# Side-chain changes in a nanobody against a gamma-butyrobetaine hydroxylase-like domain

The target was a gamma-butyrobetaine hydroxylase-like N-terminal domain-containing protein from unclassified Bacteroidota.

Target sequence: MSISFEISEIDVDTASQTLSIVWNDGETSFFPFDGLRKVCPCVFCRGGHEYMGKKMDPAELAKPAQREWRIRSVKPMGNYAIQIVWNDGHDSGLYRFEALRQLWEEFKLLEKT

Starting nanobody (VHH), numbered sequentially: QVQLVESGGGLVRTGGSLRLSCAASGSGVRIFLAKWYRQAPGLQREWIATIFFPGAMRYASSVEGRFTGSRENEETVYLYLNNLEPEDTAVYYCEVFDLSSQRSYWGQGTQVTVSS

This is the structural model for those sequences.
Amino acid sequence: MSISFEISEIDVDTASQTLSIVWNDGETSFFPFDGLRKVCPCVFCRGGHEYMGKKMDPAELAKPAQREWRIRSVKPMGNYAIQIVWNDGHDSGLYRFEALRQLWEEFKLLEKT
Amino acid sequence: QVQLVESGGGLVRTGGSLRLSCAASGSGVRIFLAKWYRQAPGLQREWIATIFFPGAMRYASSVEGRFTGSRENEETVYLYLNNLEPEDTAVYYCEVFDLSSQRSYWGQGTQVTVSS
Repeated sequence: MSISFEISEIDVDTASQTLSIVWNDGETSFFPFDGLRKVCPCVFCRGGHEYMGKKMDPAELAKPAQREWRIRSVKPMGNYAIQIVWNDGHDSGLYRFEALRQLWEEFKLLEKT
Repeated sequence: QVQLVESGGGLVRTGGSLRLSCAASGSGVRIFLAKWYRQAPGLQREWIATIFFPGAMRYASSVEGRFTGSRENEETVYLYLNNLEPEDTAVYYCEVFDLSSQRSYWGQGTQVTVSS
């Protein structure tokens, strides 16, 4: 049985540079803007079509931010992804819900207890 | 129920230092993310820091290099305020996200007053 992740709520907090997602299972995830931009899944950011299958690396979320970003909009794409439009005009990344959820689960595991 | 207790504020001279504390009461708390804000009289609340405890940290430009956030353990976070200036006078607030409860909590605020 596969689990389908859906997004109930998205908050874009420019001041704190944090995107948050409330999932259909009630969990909330948090993504720093700069890390989220660094893991953009588009062909351009990946360096070519051959690299489109690489997963987003959670270690990029754990790095100190190198720059400030603004997100101009977050658009739902069907029932499976979001498109993020960044202040530099970049909008070609399609962040799939399952990939974002996996990214969050792995990011949580980087936190050493 | 998780409750946050902020402490460590006070009166300090220009150039001084303070350590603010934000401590969760309750068993099983695991703070993953802390955000710090401040509000000076007559002004809007200002974000000053976001700390993801896997390592990502970001500070407002007005405090970068002078303020440092850390986590003592899963229940207590600190904000170290160094080289304080009169413009840093404000009530300081923390907001934390607890992985165990999947909720955010706010502290009550602690007053910092920097005298010249």

All structures were predicted, and all judgments of binding were calculated from those models rather than measured.

## L33→W, A56→L and F97→L

The variant combining L33→W, A56→L and F97→L was strongly disfavored relative to the starting design, which remained the reference. Originally, binder L33 and F97 both rested against target F30, F97 also met target T28, and binder A56 shared a backbone hydrogen bond with target A62. The variant could not be placed reliably. Larger side chains at 33 and 56 may have crowded the interface, but no change was isolated.

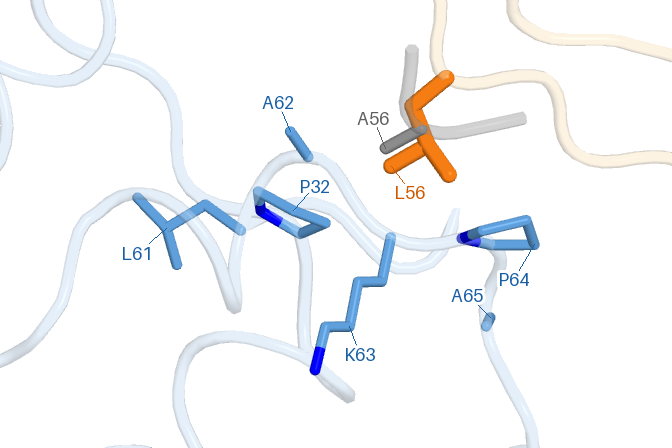
A56→L near target L61, A62 and P64, with the variant laid onto the earlier pose, the old side chain gray, the new one orange and target residues blue. Each close-up shows one of several predicted models, with close polar atoms joined by dashes; the description keeps to bonds found in a majority of the models.

## P54→V

With P54→V in CDR2, predicted affinity was much lower, and the reference stood. Proline had contacted the target helix ending around F107, L110 and E111; valine kept the first two and exchanged E111 for A62. Elsewhere, binder F32 lost target E111, and binder K35 lost its hold on target S16. These distant losses suggested a shift in the fit more than a local rejection of valine.

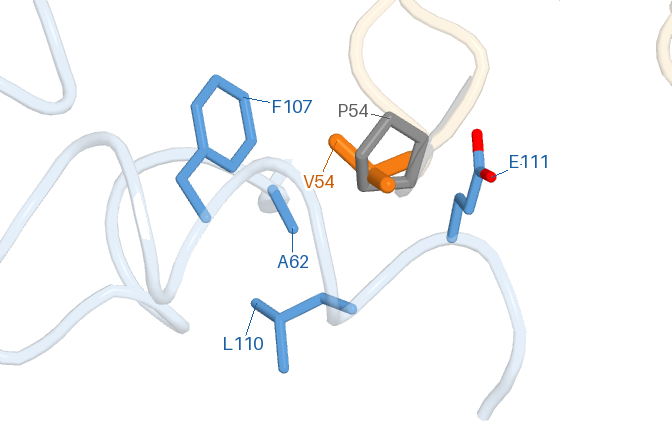
P54→V with target A62, F107, L110 and E111.

## R30→T, M57→V and S104→M

Together, R30→T, M57→V and S104→M left predicted affinity about the same and were not retained. Binder position 30 gave up its salt bridge to target E111. Meanwhile, binder V57, replacing a loosely engaged methionine, met target P64 and formed a backbone hydrogen bond with A65, and binder M104 newly reached target F30. Binder K35 and F52 also gained target T18. Gains and losses may have canceled.

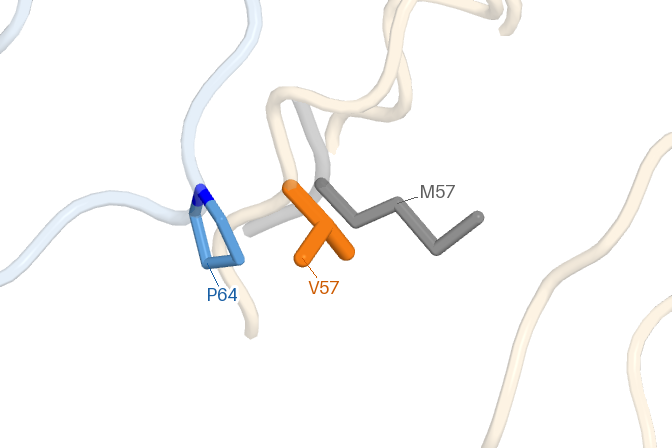
M57→V beside target P64.

## F53→L, R58→Y and Q102→N

The calculation favored F53→L, R58→Y and Q102→N, and this variant became the reference. In CDR2, R58 had contacted target Q17 and paired with E68. Tyrosine kept Q17, spread its ring over target P32, D34 and A65, and hydrogen-bonded to the D34 backbone. In CDR3, the shorter amide at 102 kept a bond to the target T28 backbone and added one to G26. Binder position 53 remained peripheral.

Binder R30 and R71 both lost salt bridges to target E111, so those pairs appeared dispensable. The gain could not be assigned to any one change.

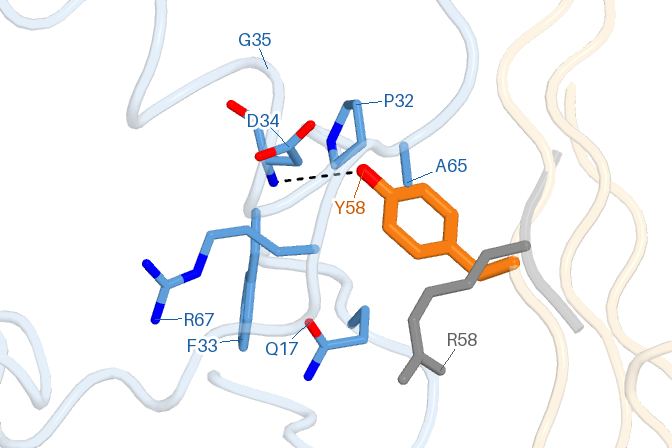
R58→Y among target Q17, P32, D34 and A65.

## R30→Y, K35→I and M57→G

Predicted affinity fell sharply with R30→Y, K35→I and M57→G, which were discarded. Binder K35 in CDR1 had formed a salt bridge with target D13 and a hydrogen bond with S16. Isoleucine could form neither and merely leaned on S16. Binder positions 30 and 57 only grazed the target before and after, making the lost lysine the likeliest cause, although glycine could also have loosened CDR2.

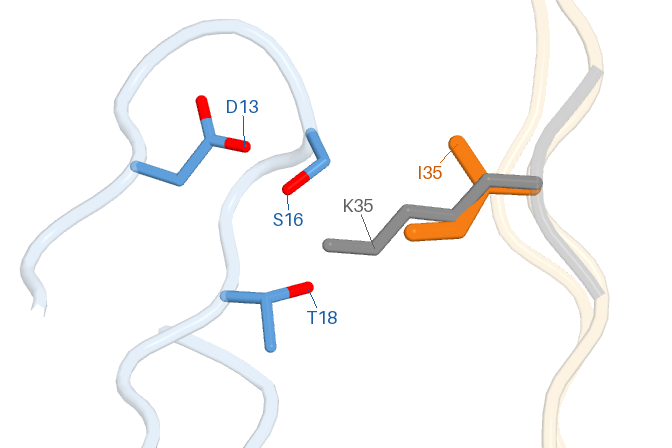
K35→I with target D13, S16 and T18.

## F32→M, Y59→N and L99→I

The changes F32→M, Y59→N and L99→I were heavily disfavored by the calculation, leaving the reference in place. Binder M32 kept phenylalanine's contacts with target W104, F107 and K108 and added E111, but a flexible chain may have suited this aromatic patch less than a flat ring. Binder I99 kept target K108 while losing W104, and position 59 stayed marginal. Either alteration around target W104 could have contributed.

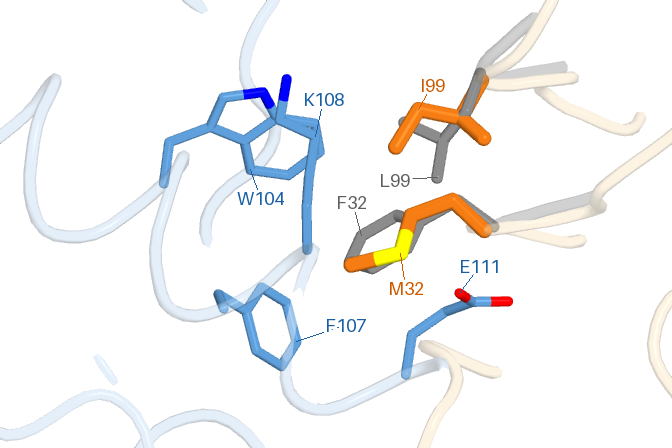
F32→M and L99→I beside target W104, F107, K108 and E111.

## L99→T

Predicted affinity was higher with L99→T alone, and this CDR3 change was carried forward. Leucine had touched both target W104 and K108, whereas threonine kept only W104. Binder R30 now hydrogen-bonded to the backbone of target K108 and L110, and binder L53 settled against target K112. The smaller side chain plausibly let neighboring loops approach the end of the helix, where exposed carbonyls are good partners for arginine.

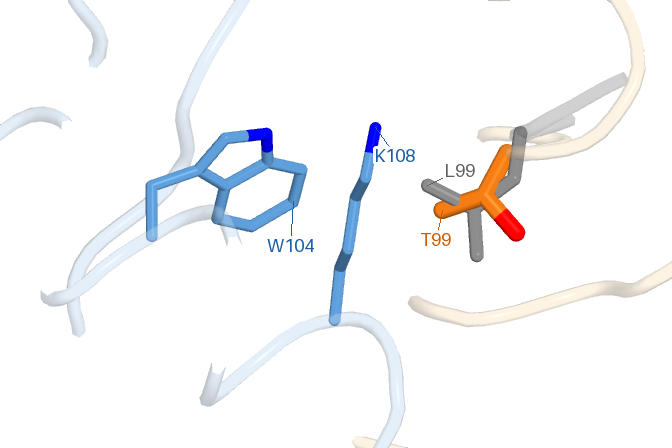
L99→T next to target W104 and K108.

## L33→P, T50→P and Y58→P

Introducing L33→P, T50→P and Y58→P gave a far lower predicted affinity, and the variant was dropped. In the reference, binder L33 touched target F30, while binder T50 and Y58 hydrogen-bonded to the backbone at target S16 and D34, respectively. No dependable arrangement emerged for the variant. Proline lacks both their hydroxyl groups and a backbone NH, so it may have disrupted the nanobody's own strands as well as the interface.

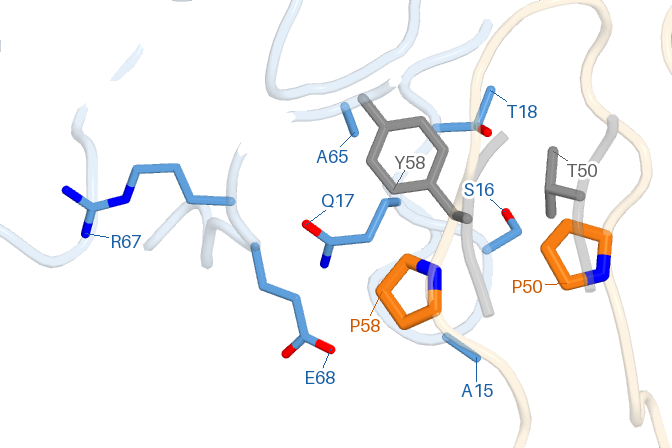
Y58→P and T50→P near target S16, Q17, A65 and E68.

## K35→R, Y59→R and N102→S

The variant carrying K35→R, Y59→R and N102→S was also set against the reference and was strongly disfavored. It was not kept, and its position on the target was uncertain. Arginine preserved the charge of binder K35, but its broad tip may have fitted poorly between target D13 and S16. Serine may have been too short for binder N102's bonds to target G26 and T28. Binder Y59 had had little contact to lose.

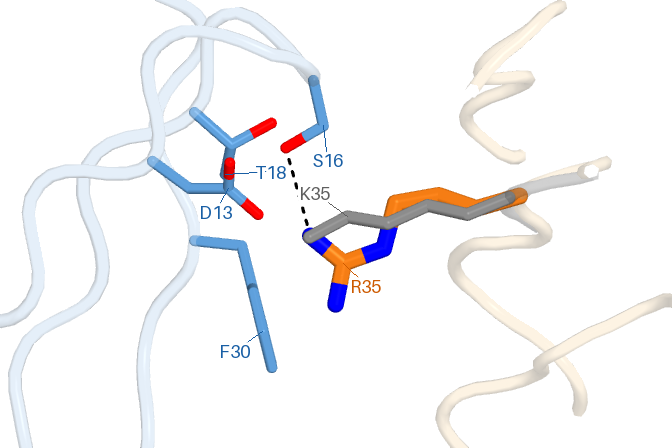
K35→R near target D13, S16, T18 and F30.

## L33→N, F52→L and L53→Y

With L33→N, F52→L and L53→Y, predicted affinity dropped steeply, so the reference was unchanged. Binder F52 had bridged target F30, P32 and F107, with binder L33 also covering F30 and L53 lying against target K112. The model gave no trustworthy complex. A polar residue at 33 and a missing ring at 52 could both have weakened this hydrophobic center.

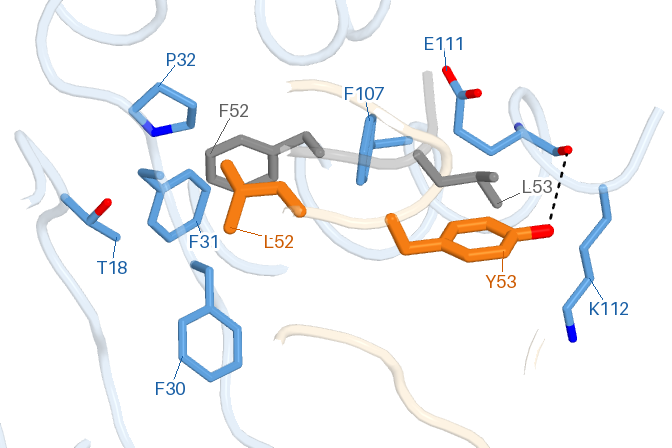
F52→L and L53→Y near target F30, P32, F107 and K112.

## R30→Q, F32→L and F97→M

The calculation weighed heavily against R30→Q, F32→L and F97→M, and none was adopted. Binder F32 and F97 had shared target W104, with F97 extending to target T28 and F30, while binder R30 bonded to the helix end. New contacts could not be read with confidence. Removing two rings from an aromatic cluster was a plausible cause, inseparable from the loss of arginine.

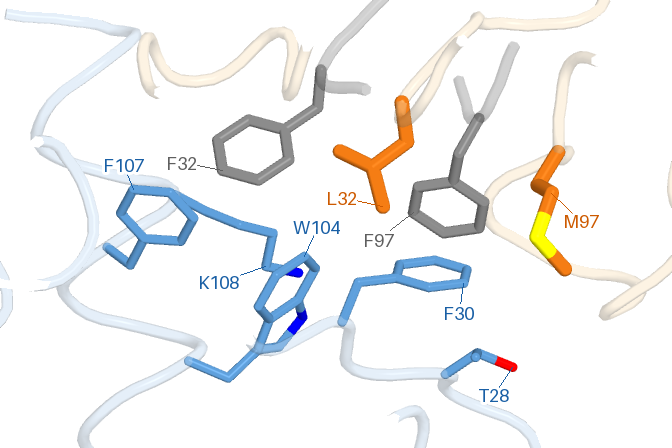
F32→L and F97→M near target T28, F30, W104 and F107.

## T50→I, T99→S and N102→S

Much lower predicted affinity followed T50→I, T99→S and N102→S, and the reference held. Binder I50 lacked the hydroxyl that had bonded to the target S16 backbone, and S99 no longer rested on target W104. Binder S102 traded bonds to the target G26 and T28 backbone for one to E27. Binder K35, though unchanged, lost target D13 and S16, suggesting that it depended on the surrounding fit.

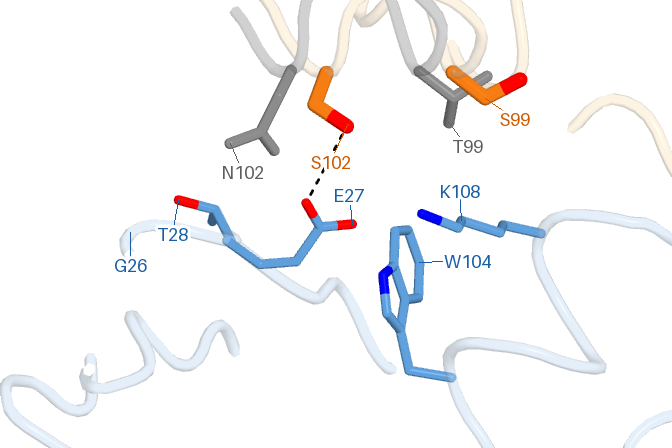
N102→S and T99→S with target G26, E27, T28, W104 and K108.

## P54→V in the L99→T background

Here P54→V made no appreciable difference to predicted affinity and was not retained. Valine kept target A62 and L110, lost F107 and a backbone bond to T113, and gained E111 and K112. Binder A56 lost its bond to target A62, but binder K35 kept target S16 and added T18. The contrast with the earlier P54→V variant suggested that the cost of valine depended on the rest of the interface.

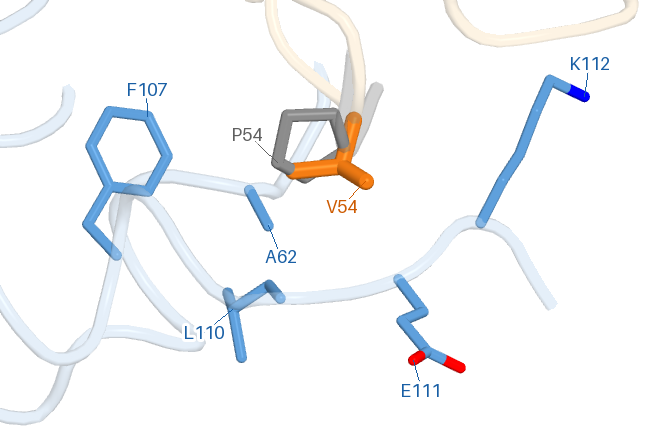
P54→V with target A62, F107, L110, E111 and K112.

## F32→Y, Y58→R and N102→Y

Combined, F32→Y, Y58→R and N102→Y were strongly disfavored and were set aside. The variant had no well-defined placement. A hydroxyl added to binder F32 may have been awkward against target W104 and F107, and a bulky ring could have displaced binder N102's bonds to target G26 and T28. The effect of removing binder Y58 from target P32 and D34 could not be separated from these.

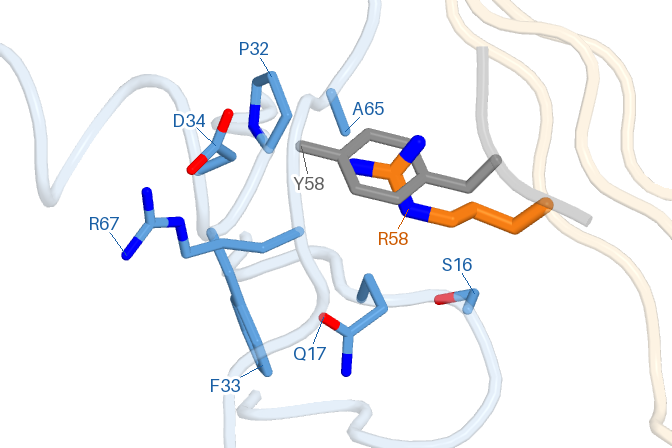
Y58→R near target Q17, P32, D34 and A65.

## M57→E, S100→N and S104→T

The changes M57→E, S100→N and S104→T raised predicted affinity and defined a new reference. Before and after, binder position 57 only brushed target A65, position 104 only brushed target F30, and position 100 had no stable partner. Binder K35 and F52 gained target T18, but had also done so in variants that did not improve. The contacts therefore did not explain the result.

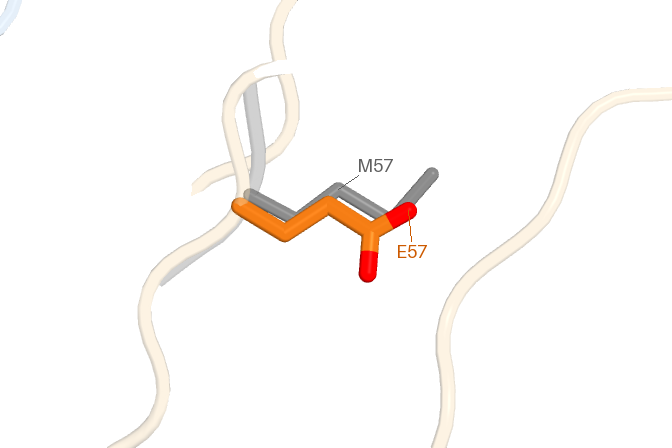
M57→E, with no target residue close enough to be drawn.

## Y58→R

On its own, Y58→R was neither favored nor disfavored, and tyrosine stayed. Arginine kept target Q17 and A65, gave up P32 and D34, and restored the salt bridge to target E68. The two side chains appeared to offer comparable solutions, so tyrosine alone probably did not account for the earlier gain from F53→L, R58→Y and Q102→N.

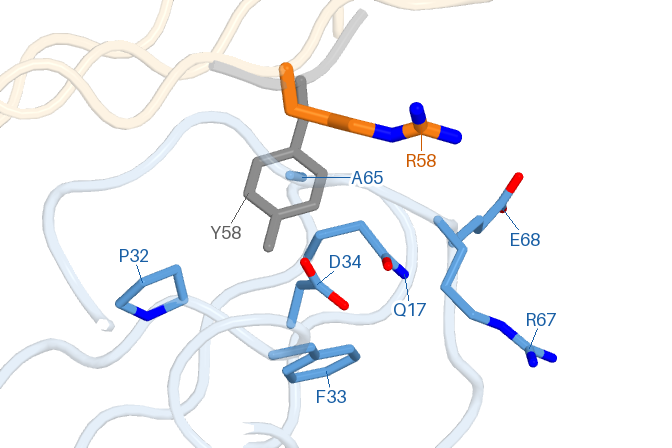
Y58→R with target Q17, P32, D34, A65 and E68.

## L53→D

Predicted affinity was lower after L53→D, and leucine was kept. Leucine had lain against target K112; aspartate scarcely reached it and formed no salt bridge despite the opposite charge. Despite some gains elsewhere, binder P54 lost target F107, A56 its bond to target A62, and Y58 its side-on contact with target D34. A short, charged residue apparently supported CDR2 less well than a nonpolar one.

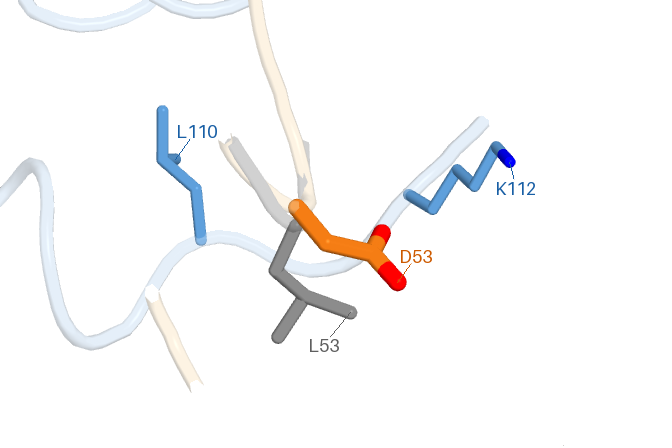
L53→D near target L110 and K112.

## The final design and the target's preferences

The best design carried F53→L, M57→E, R58→Y, L99→T, S100→N, Q102→N and S104→T. Its predicted affinity was much higher than that of the start, and its interface was modelled with confidence.

Final sequence: QVQLVESGGGLVRTGGSLRLSCAASGSGVRIFLAKWYRQAPGLQREWIATIFLPGAEYYASSVEGRFTGSRENEETVYLYLNNLEPEDTAVYYCEVFDTNSNRTYWGQGTQVTVSS

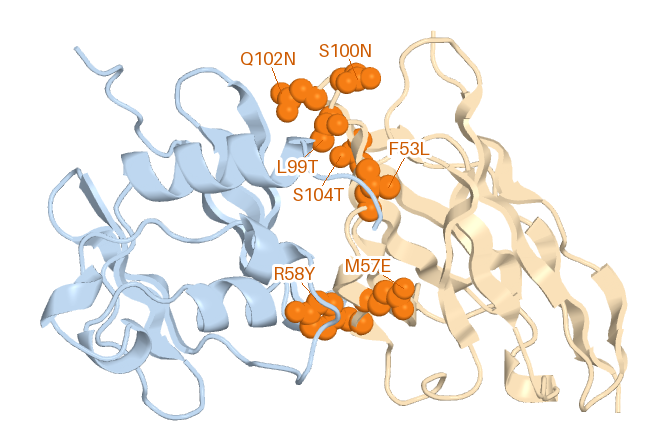
The final complex, with the target pale blue, the binder pale orange and side chains differing from the start as orange spheres.

The predictions favored a hydrophobic center, with binder F32, L33, F52 and F97 covering target F30, P32, W104 and F107. Beside it, they favored binder K35 paired with target D13 and S16, W47 against target A15 and S16, and small polar side chains at binder 50 and 102 bonding to the target backbone. Evidence for these positions came from modelled contacts and combined changes, so individual requirements remained uncertain.

Single changes gave firmer guidance. The calculation preferred threonine to leucine at binder 99, beside target W104, and leucine to aspartate at 53, beside target K112. Position 58 accepted tyrosine or arginine, while proline was the safer choice at 54. Salt bridges to target E111 were unnecessary, and binder R30 instead bonded to the nearby backbone. The patterns to avoid, by these predictions, were replacing the central aromatic rings or K35, shortening N102, and introducing several prolines into the binding face.